# Editing a nanobody against a bacterial phosphoribosylanthranilate isomerase

The surface this nanobody covers spans the end of a helix, the proline-containing loop that follows it, and neighbouring loops and strands, where charged side chains mingle with nonpolar ones. It belongs to a bacterial N-(5'-phosphoribosyl)anthranilate isomerase, an enzyme of tryptophan biosynthesis. The structures and binding effects described here may be plausible, but all are computed rather than measured.

Target sequence: MTKVKICGLRTLEDVAAANVCLPDYIGFVFAEKSKRKIDRATAAQLKGKLSEEIQAVGVFVNQSIQDIVDLCNQNVIDVIQLHGEEDERFIQQLKERLPNPIIKAIPVGKTIFKQSEKADFLLFDTATVERGGSGKTFDWKLLSNEQEKPYFLAGGLTTENVTQAVSTLHPYCVDVSSGVETAGKKDQEKMKRFVKLVQEATK

Starting nanobody: QVQLQESGGGLVQPGGSLRLSCAASGDISSLNVMGWYRQSPGKQRELVATILDTGSTRHVYSVKGRFTISRENAKNAWYLQMNSLKPEDTGVYYCHARKFGSGESWGQGTQVTVSS

Here is the predicted structure of the unmutated complex.
């Protein structure tokens, strides 16, 4: 069954909407240059209001290992998503200290060059200068049904394309951010629609 | 929250083997993380091995190749097979479980002593 991640939650309204539609995951973005960045104190507050059925993913770009460890130990996040240049040694160092699952983002341009052996999950995202969140899809033919490691499919997903993505690729999880927003804010009706479409496509 | 109980600790000579068991009070198929920690005398509790709900296993560097974590969902249990034991492995071993959103559970601990 394909799971759903809704990334870039920033407000209590976003959390309330997530609690209604119950995605499997939500994302808190800690990356300094992100439009959707929140700070640790806000993330802790939001985590406290999040349904127990939803896992919180922390999204990082080249963050220090100690900062990630602190967020995990304080139960601010459940899952670690590395969206920068973090290498296999960085991942191994996290694994020595934390049991939390680790997602490694893999940018997809014309080809897929580098994957991770040590990450628990991969996340395939459209390669851009801005490191995801561009709203564009990549060529899904670059992924085959023979991808061995479970993966999150990201990059340009919307209610208009997600059924095809799920039916074609059968990913472990689909990840959406701007595709469920209106005027830069999470839109509860789009979120509900997105979750429902994934559930229907998985049947 | 599940309740956890360790067993299988004891005294063993260097180079020997032990198998630790963690019995859970409920269905472990809903847990996200199952694992083992240890606490050596005078030190903080440290991670030893983890198994995720996906079946993926991890072992910290100091035990890799000597210890193996495994689980049996049908028995609501997971295990730590410990081979080639060294005096440095002496400590109290705790099983650990976490369901994200609901929190974590710890066992009471079982003593492992590696000594001549």
């Amino acid at each position: 069954m394909t799971k759903v991640k809704i990334c870039g939650l920033r407000t209590l309204e976003d959390v309330a909407a997530a609690n209604v539609c119950l995605p499997d995951y939500i994302g808190f973005v800690f990356a300094e240059k992100s439009k959707r960045k929140i700070d640790r104190a806000t993330a802790a507050q939001l985590k406290g209001k999040l349904s127990e059925e939803i896992q919180a993913v922390g999204v990082f770009v080249n963050q220090s290992i100690q900062d990630i460890v602190d967020l995990c130990n304080q139960n601010v996040i459940d899952v670690i998503q590395l969206h920068g240049e973090e290498d296999e040694r960085f991942i191994q160092q996290l694994k020595e200290r934390l049991p939390n699952p680790i997602i490694k983002a893999i940018p997809v341009g014309k080809t897929i060059f580098k994957q991770s052996e040590k990450a628990d999950f991969l996340l395939f995202d459209t390669a851009t200068v801005e490191r995801g969140g561009s709203g564009k899809t990549f060529d899904w033919k670059l992924l085959s049904n023979e991808q061995e490691k479970p993966y999150f499919l990201a990059g340009g997903l919307t209610t208009e394309n997600v059924t095809q993505a799920v039916s074609t690729l059968h990913p472990y999880c689909v990840d959406v951010s701007s595709g469920v927003e209106t005027a830069g804010k999470k839109d509860q009706e789009k979120m509900k629609r997105f979750v429902k479409l994934v559930q229907e496509a998985t049947k | 929250q599940v309740q956890l109980q360790e067993s299988g600790g004891g005294l063993v000579q260097p180079g020997g083997s032990l198998r630790l068991s963690c019995a859970a009070s409920g269905d472990i198929s809903s847990l996200n993380v199952m694992g083992w920690y240890r606490q050596s005398p005078g030190k903080q509790r440290e991670l030893v091995a983890t198994i995720l709900d996906t079946g993926s296993t991890r072992h910290v560097y100091s035990v890799k190749g000597r210890f193996t974590i495994s689980r049996e969902n049908a028995k609501n249990a997971w295990y730590l097979q410990m081979n080639s034991l060294k005096p440095e492995d002496t400590g109290v071993y705790y099983c650990h479980a976490r369901k994200f959103g609901s929190g974590e559970s710890w066992g009471q601990g079982t003593q492992v002593t590696v000594s001549s």

Residues are numbered sequentially along each chain, not by an antibody scheme. Every edit is in the binder, and each variant is built on and compared with the best design so far, initially the starting nanobody.

## 1. Ser56Trp and Arg98Thr

What happens when Ser56Trp in CDR2 is paired with Arg98Thr in CDR3?

Result: Predicted binding is greatly reduced, and both edits are dropped. Ser56 only grazes the target's Asp120, while Arg98 hydrogen-bonds to its Asn75. The variant has no reliably modelled pose. Tryptophan may be too bulky, or threonine too short to reach Asn75, but the two effects cannot be separated.

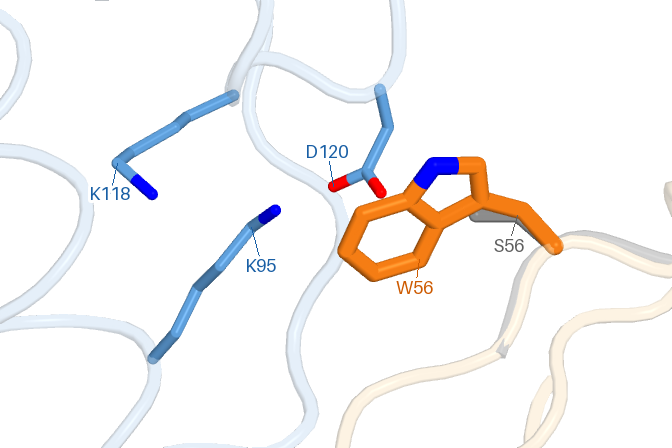
Ser56Trp, laid onto the earlier pose near Lys95, Lys118 and Asp120, with the old side chain gray, the new one orange and target residues blue. Only one of the repeated predictions is pictured each time, with dashes for its possible hydrogen bonds; a bond that most other predictions lack is treated as absent in the text.

## 2. Thr50Tyr and His59Asn

How does the binder fare with Thr50Tyr and His59Asn, both in CDR2?

Result: The variant scores far below the starting design and is discarded. Thr50 rests against the target's Pro99, and His59 has only marginal contact with its Glu96. The model cannot place the edited binder with confidence. A tyrosine ring could crowd the proline, although the edit at 59 may equally be responsible.

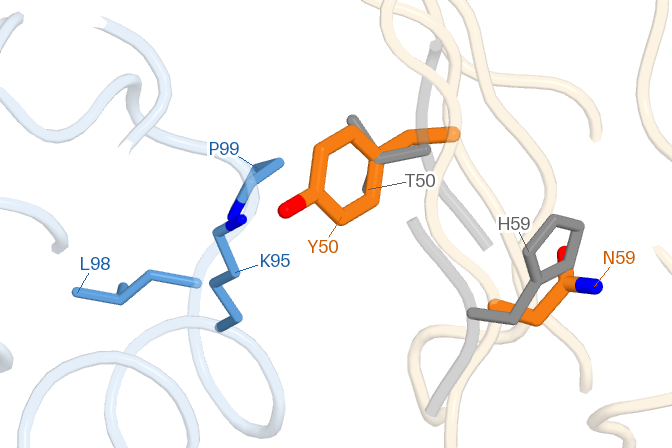
Thr50Tyr and His59Asn, with the target's Lys95, Leu98 and Pro99.

## 3. Asn32Thr

What does Asn32Thr in CDR1 do to predicted affinity?

Result: It falls, so Asn32 stays. Either side chain just brushes the target's Gln55. Elsewhere, the binder's Leu47 gains contact with Pro99 and its Ser56 hydrogen-bonds to Asp120, but the backbone of its Tyr61 loses a hydrogen bond to Glu96. That loss may outweigh the gains, since the contact at 32 itself explains little.

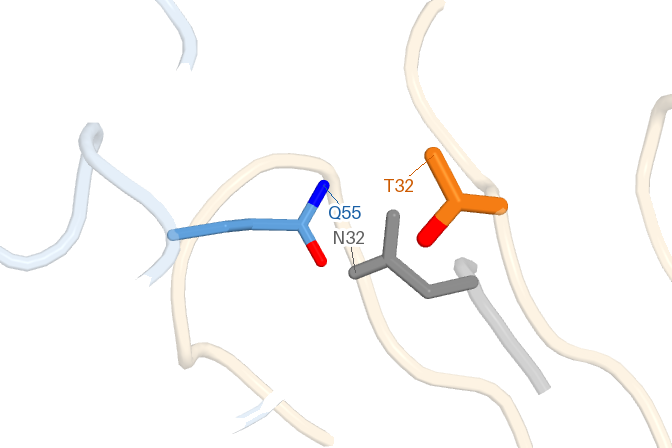
Asn32Thr beside the target's Gln55.

## 4. Arg58Tyr and Phe100Leu

What follows from combining Arg58Tyr in CDR2 with Phe100Leu in CDR3?

Result: The binder is much less likely to bind, by the model, and neither edit is kept. Arg58 lies against the target's like-charged Lys95, forms a salt bridge with Asp120, and hydrogen-bonds to the backbone of Leu98, Pro99 and Asn100. The binder's Phe100 covers the target's Gln55, Asp78 and Pro101. Tyrosine cannot reproduce arginine's network and leucine offers less surface, but no dependable pose emerges to show which matters.

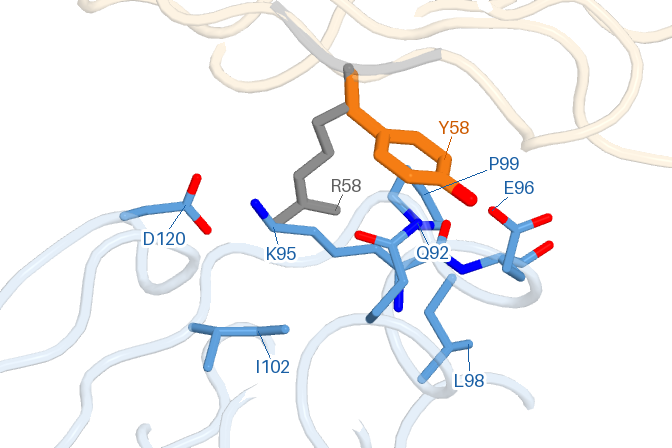
Arg58Tyr, laid onto the earlier pose among the target's Lys95, Leu98, Pro99 and Asp120.

## 5. His59Phe

How does His59Phe in CDR2 compare with the best design so far?

Result: It scores far below, and His59 remains. No trustworthy pose is found. Histidine's faint contact with the target's Glu96 does not explain so large an effect. It may help shape the binder's own CDR2, which would also fit the outcome of the pair containing His59Asn.

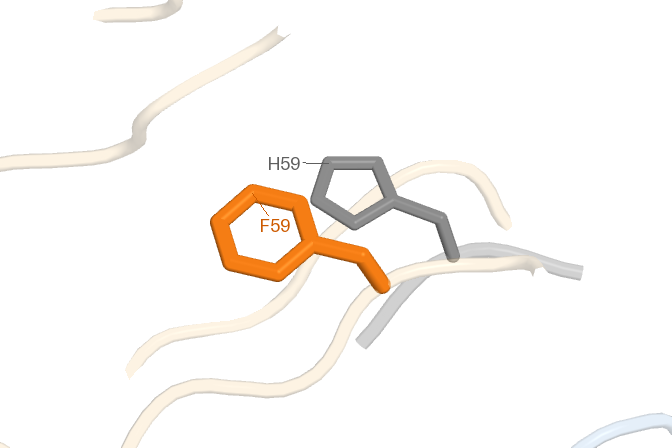
His59Phe, with no target residue close enough to be drawn.

## 6. Thr54Tyr

What is the effect of Thr54Tyr in CDR2?

Result: The edit is expected to reduce affinity sharply and is set aside. Thr54 sits at the edge of contact with the target's Phe121. Tyrosine could in principle stack against that ring, yet the variant's placement is uncertain. There may be too little room for a large side chain.

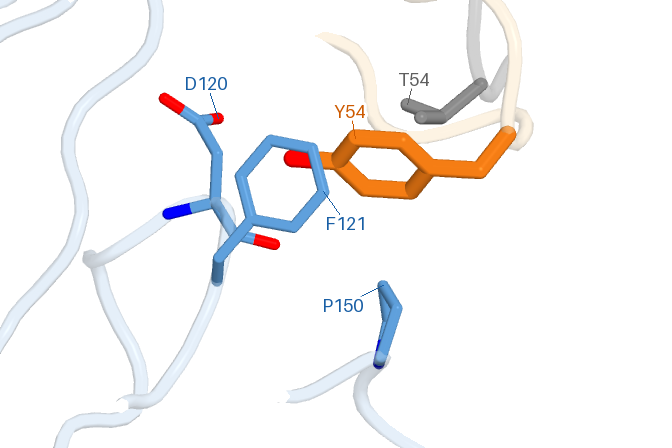
Thr54Tyr near the target's Asp120, Phe121 and Pro150.

## 7. Arg58Gln

How does predicted binding respond to Arg58Gln in CDR2?

Result: It is greatly reduced, so Arg58 stays. The model settles on no convincing pose. Neutral glutamine avoids repulsion from the target's Lys95, but it gives up the salt bridge to Asp120 and probably the hydrogen bonds to the loop backbone, apparently without forming a useful substitute.

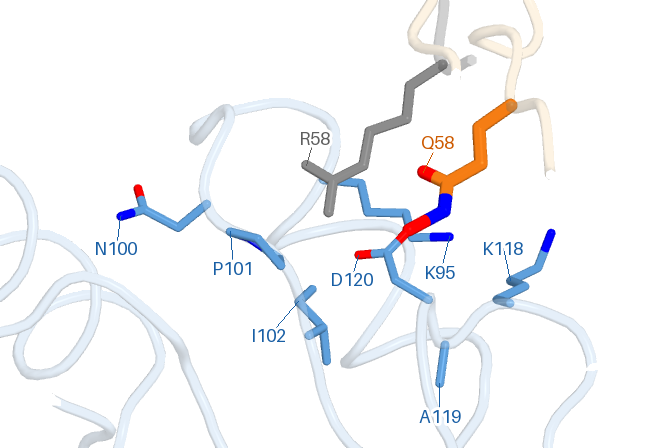
Arg58Gln, with the target's Lys95, Asn100, Pro101 and Asp120.

## 8. Arg98Lys

What happens with Arg98Lys in CDR3?

Result: Predicted affinity rises, and this variant becomes the best design so far. Lysine keeps both the positive charge and the hydrogen bond to the target's Asn75. Its slimmer tip may fit more easily, though the unchanged contacts do not account for the gain.

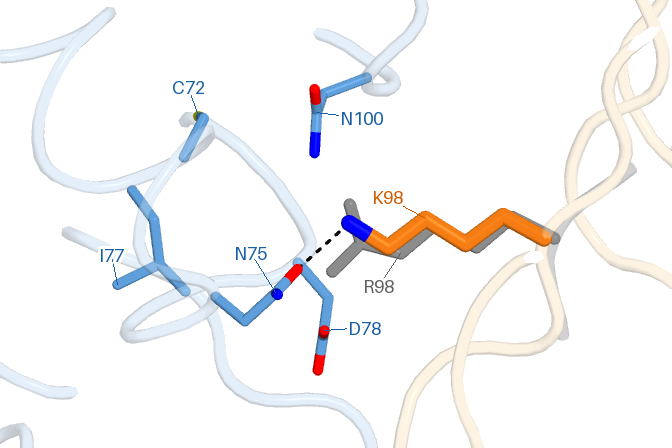
Arg98Lys near the target's Asn75, Asp78 and Asn100.

## 9. Phe100Lys

How does the Lys98 design respond to Phe100Lys in CDR3?

Result: Predicted affinity falls steeply, and Phe100 is retained. Lysine still lies against the target's Gln55, but loses Asp78 and Pro101 and comes close to the like-charged Lys3. The binder's Lys98 also loses its bond to Asn75. In exchange, the binder's Asn32 hydrogen-bonds to Gln55, Val33 reaches Pro101 and Leu47 reaches Pro99. In this setting, repulsion and lost contacts seem to outweigh those additions.

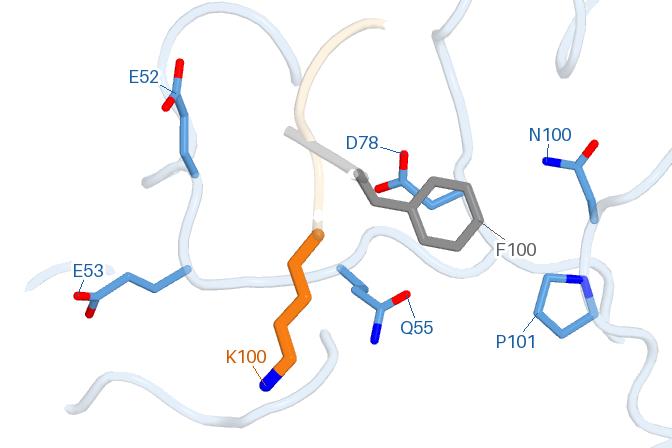
Phe100Lys among the target's Glu52, Gln55, Asp78 and Pro101.

## 10. Arg58Asn

What does Arg58Asn in CDR2 do to the Lys98 design?

Result: Predicted binding is improved, and Asn58 is carried forward with Lys98. Arginine's salt bridge and bonds to the proline loop disappear, as does its charge conflict with the target's Lys95. Asparagine rests against Lys95 and hydrogen-bonds to its backbone. The binder's Ser56 now bonds to Asp120, while Val33 loses Pro99.

Removing the charge is unlikely to be the whole reason, because glutamine removes it too. Asparagine is one carbon shorter, which may put its amide at the right distance from the backbone.

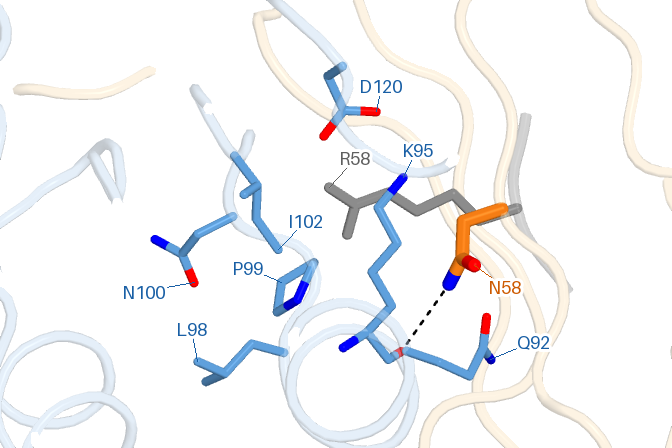
Arg58Asn, with the target's Lys95, Leu98, Pro99 and Asp120.

## 11. Phe100Glu

With Asn58 and Lys98 in place, how does Phe100Glu in CDR3 fare?

Result: By the model, the variant is far less likely to bind, and it is dropped. It has no reliable pose. The edit removes the ring that covers the target's Gln55, Asp78 and Pro101, and brings a negative charge toward Asp78 and Glu52, which plausibly repel it.

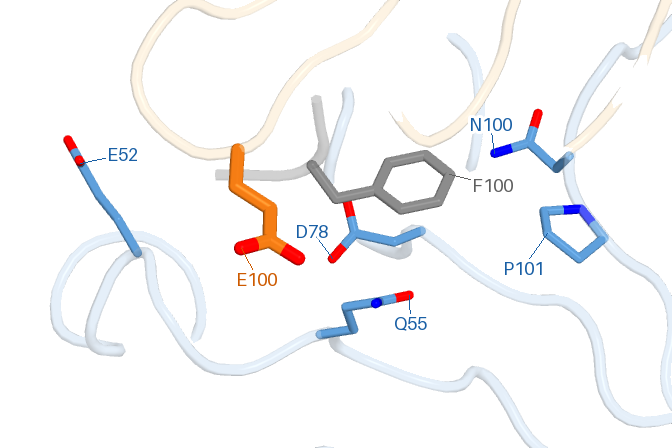
Phe100Glu, laid onto the earlier pose near the target's Glu52, Gln55, Asp78 and Pro101.

## 12. Asn32Thr and Phe100Lys

What happens when Asn32Thr in CDR1 and Phe100Lys in CDR3 enter the same design together?

Result: The variant scores above the best design so far and replaces it. Thr32 only skims the target's Gln55, as asparagine does. Lys100 keeps only Gln55 from phenylalanine's contacts, and Lys98 loses Asn75. However, the binder's Val33 now lies against Pro99 and Pro101, Ser56 packs against Asp120, and no close approach to the target's Lys3 appears.

Each edit lowers predicted affinity when made alone in an earlier design containing Arg58. The gain could come from their pairing or from the Asn58 background, so neither earns individual credit.

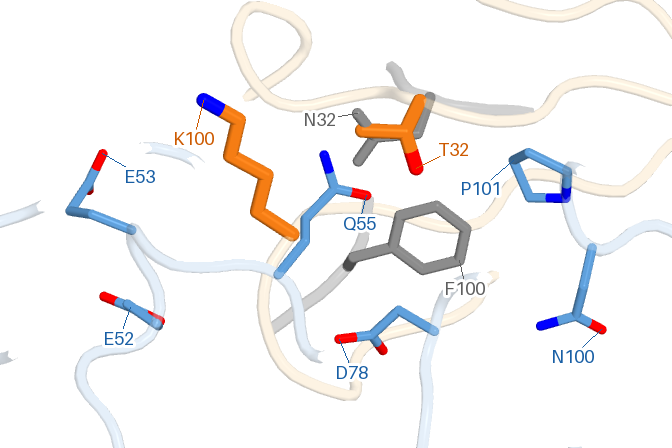
Phe100Lys and Asn32Thr, with the target's Glu52, Gln55, Asp78 and Pro101.

## 13. Lys100Glu

What is the effect of reversing a CDR3 charge with Lys100Glu?

Result: Predicted binding is strongly reduced, so Lys100 stays. Lysine lies along the target's Gln55, whereas the glutamate variant cannot be confidently placed. Glutamate has now fared poorly as a replacement for both phenylalanine and lysine, which suggests repulsion from nearby acidic target residues such as Glu52 and Glu53.

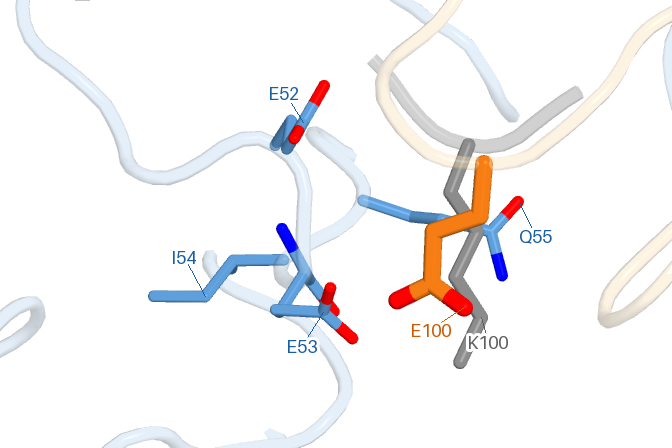
Lys100Glu, laid onto the earlier pose beside the target's Glu52, Glu53 and Gln55.

## 14. Val33Thr and Asn58Arg

What follows from Val33Thr in CDR1 together with Asn58Arg in CDR2?

Result: The pair is expected to reduce affinity greatly and is not kept. Thr33, similar in shape to valine but more polar, holds the target's Pro101 and loses Pro99. Arg58 recovers its salt bridge to Asp120 and its bonds to the loop backbone, along with the unfavorable approach to Lys95. The binder's Ser56 stops packing against Asp120. Either edit could be responsible, but restoring arginine's network does not ensure a better prediction.

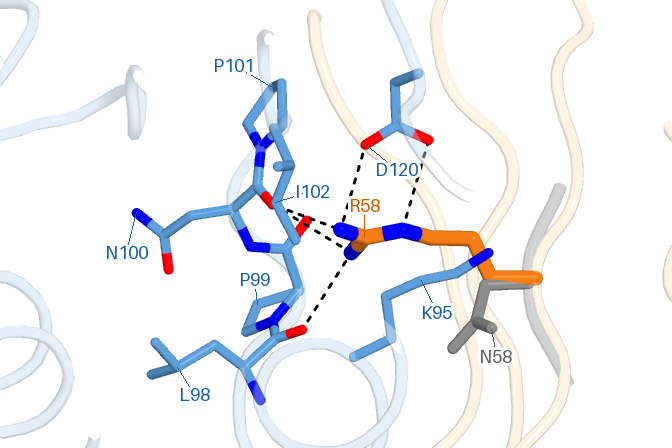
Asn58Arg among the target's Lys95, Leu98, Pro99, Asn100 and Asp120.

## 15. Val33Lys

How does Val33Lys in CDR1 affect predicted affinity?

Result: It falls sharply, and Val33 remains. Valine sits against the target's Pro99 and Pro101, while the lysine variant yields no dependable pose. A long, charged side chain probably suits these nonpolar rings poorly, consistent with the loss of Pro99 contact in the variant containing Thr33.

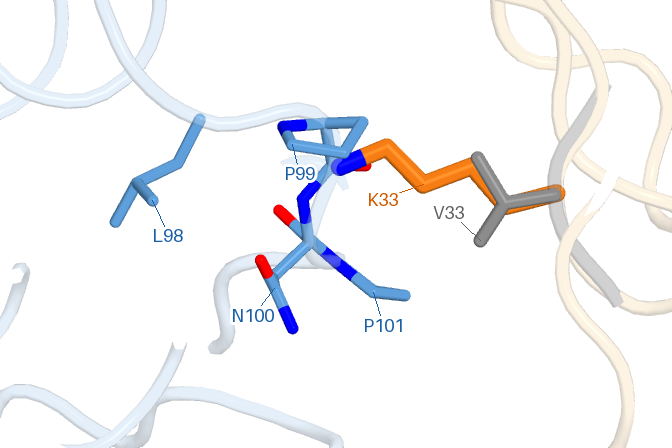
Val33Lys, laid onto the earlier pose by the target's Leu98, Pro99, Asn100 and Pro101.

## What this target wants from a binder

The best design overall is variant 12, carrying Asn32Thr, Arg58Asn, Arg98Lys and Phe100Lys. Its predicted binding is greatly improved over the start, and its interface is modelled with confidence.

Final nanobody: QVQLQESGGGLVQPGGSLRLSCAASGDISSLTVMGWYRQSPGKQRELVATILDTGSTNHVYSVKGRFTISRENAKNAWYLQMNSLKPEDTGVYYCHAKKKGSGESWGQGTQVTVSS

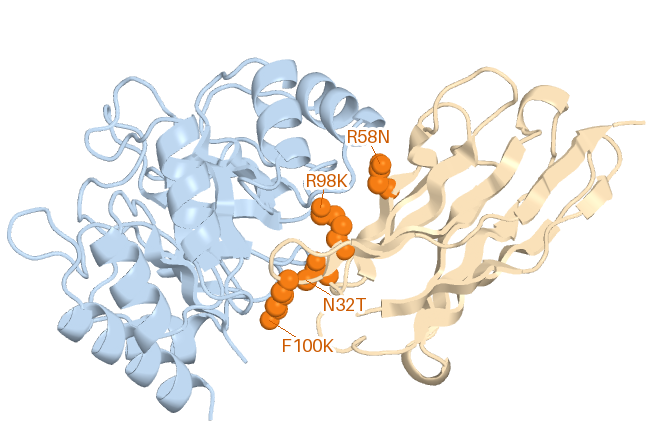
The whole final complex, with the target pale blue, the binder pale orange and side chains that differ from the start as orange spheres.

The predictions favor compact, largely nonpolar side chains against the target's Leu98, Pro99 and Pro101, supplied by the binder's Val33, Leu47, Thr50 and Leu52. Beside these, they favor small polar residues: Thr54 against the target's Phe121 and Tyr172, Ser56 bonded to Asp120, and Asn58 bonded to the backbone of Lys95. The framework's Val60 and Tyr61 hold the target's Glu96.

In CDR3, the predictions favor lysine over arginine at 98, although its bond to Asn75 is absent from the final design. Lys100 lies against the target's Gln55 while the binder's Gly101 makes a backbone hydrogen bond with Glu52, but that lysine is favored only alongside Thr32 and Asn58.

The predictions disfavor glutamate at 100, lysine at 33, glutamine at 58, tyrosine at 54 and phenylalanine at 59. Aromatic residues at 50, 56 and 58 are also suspect, though each appears only with another edit.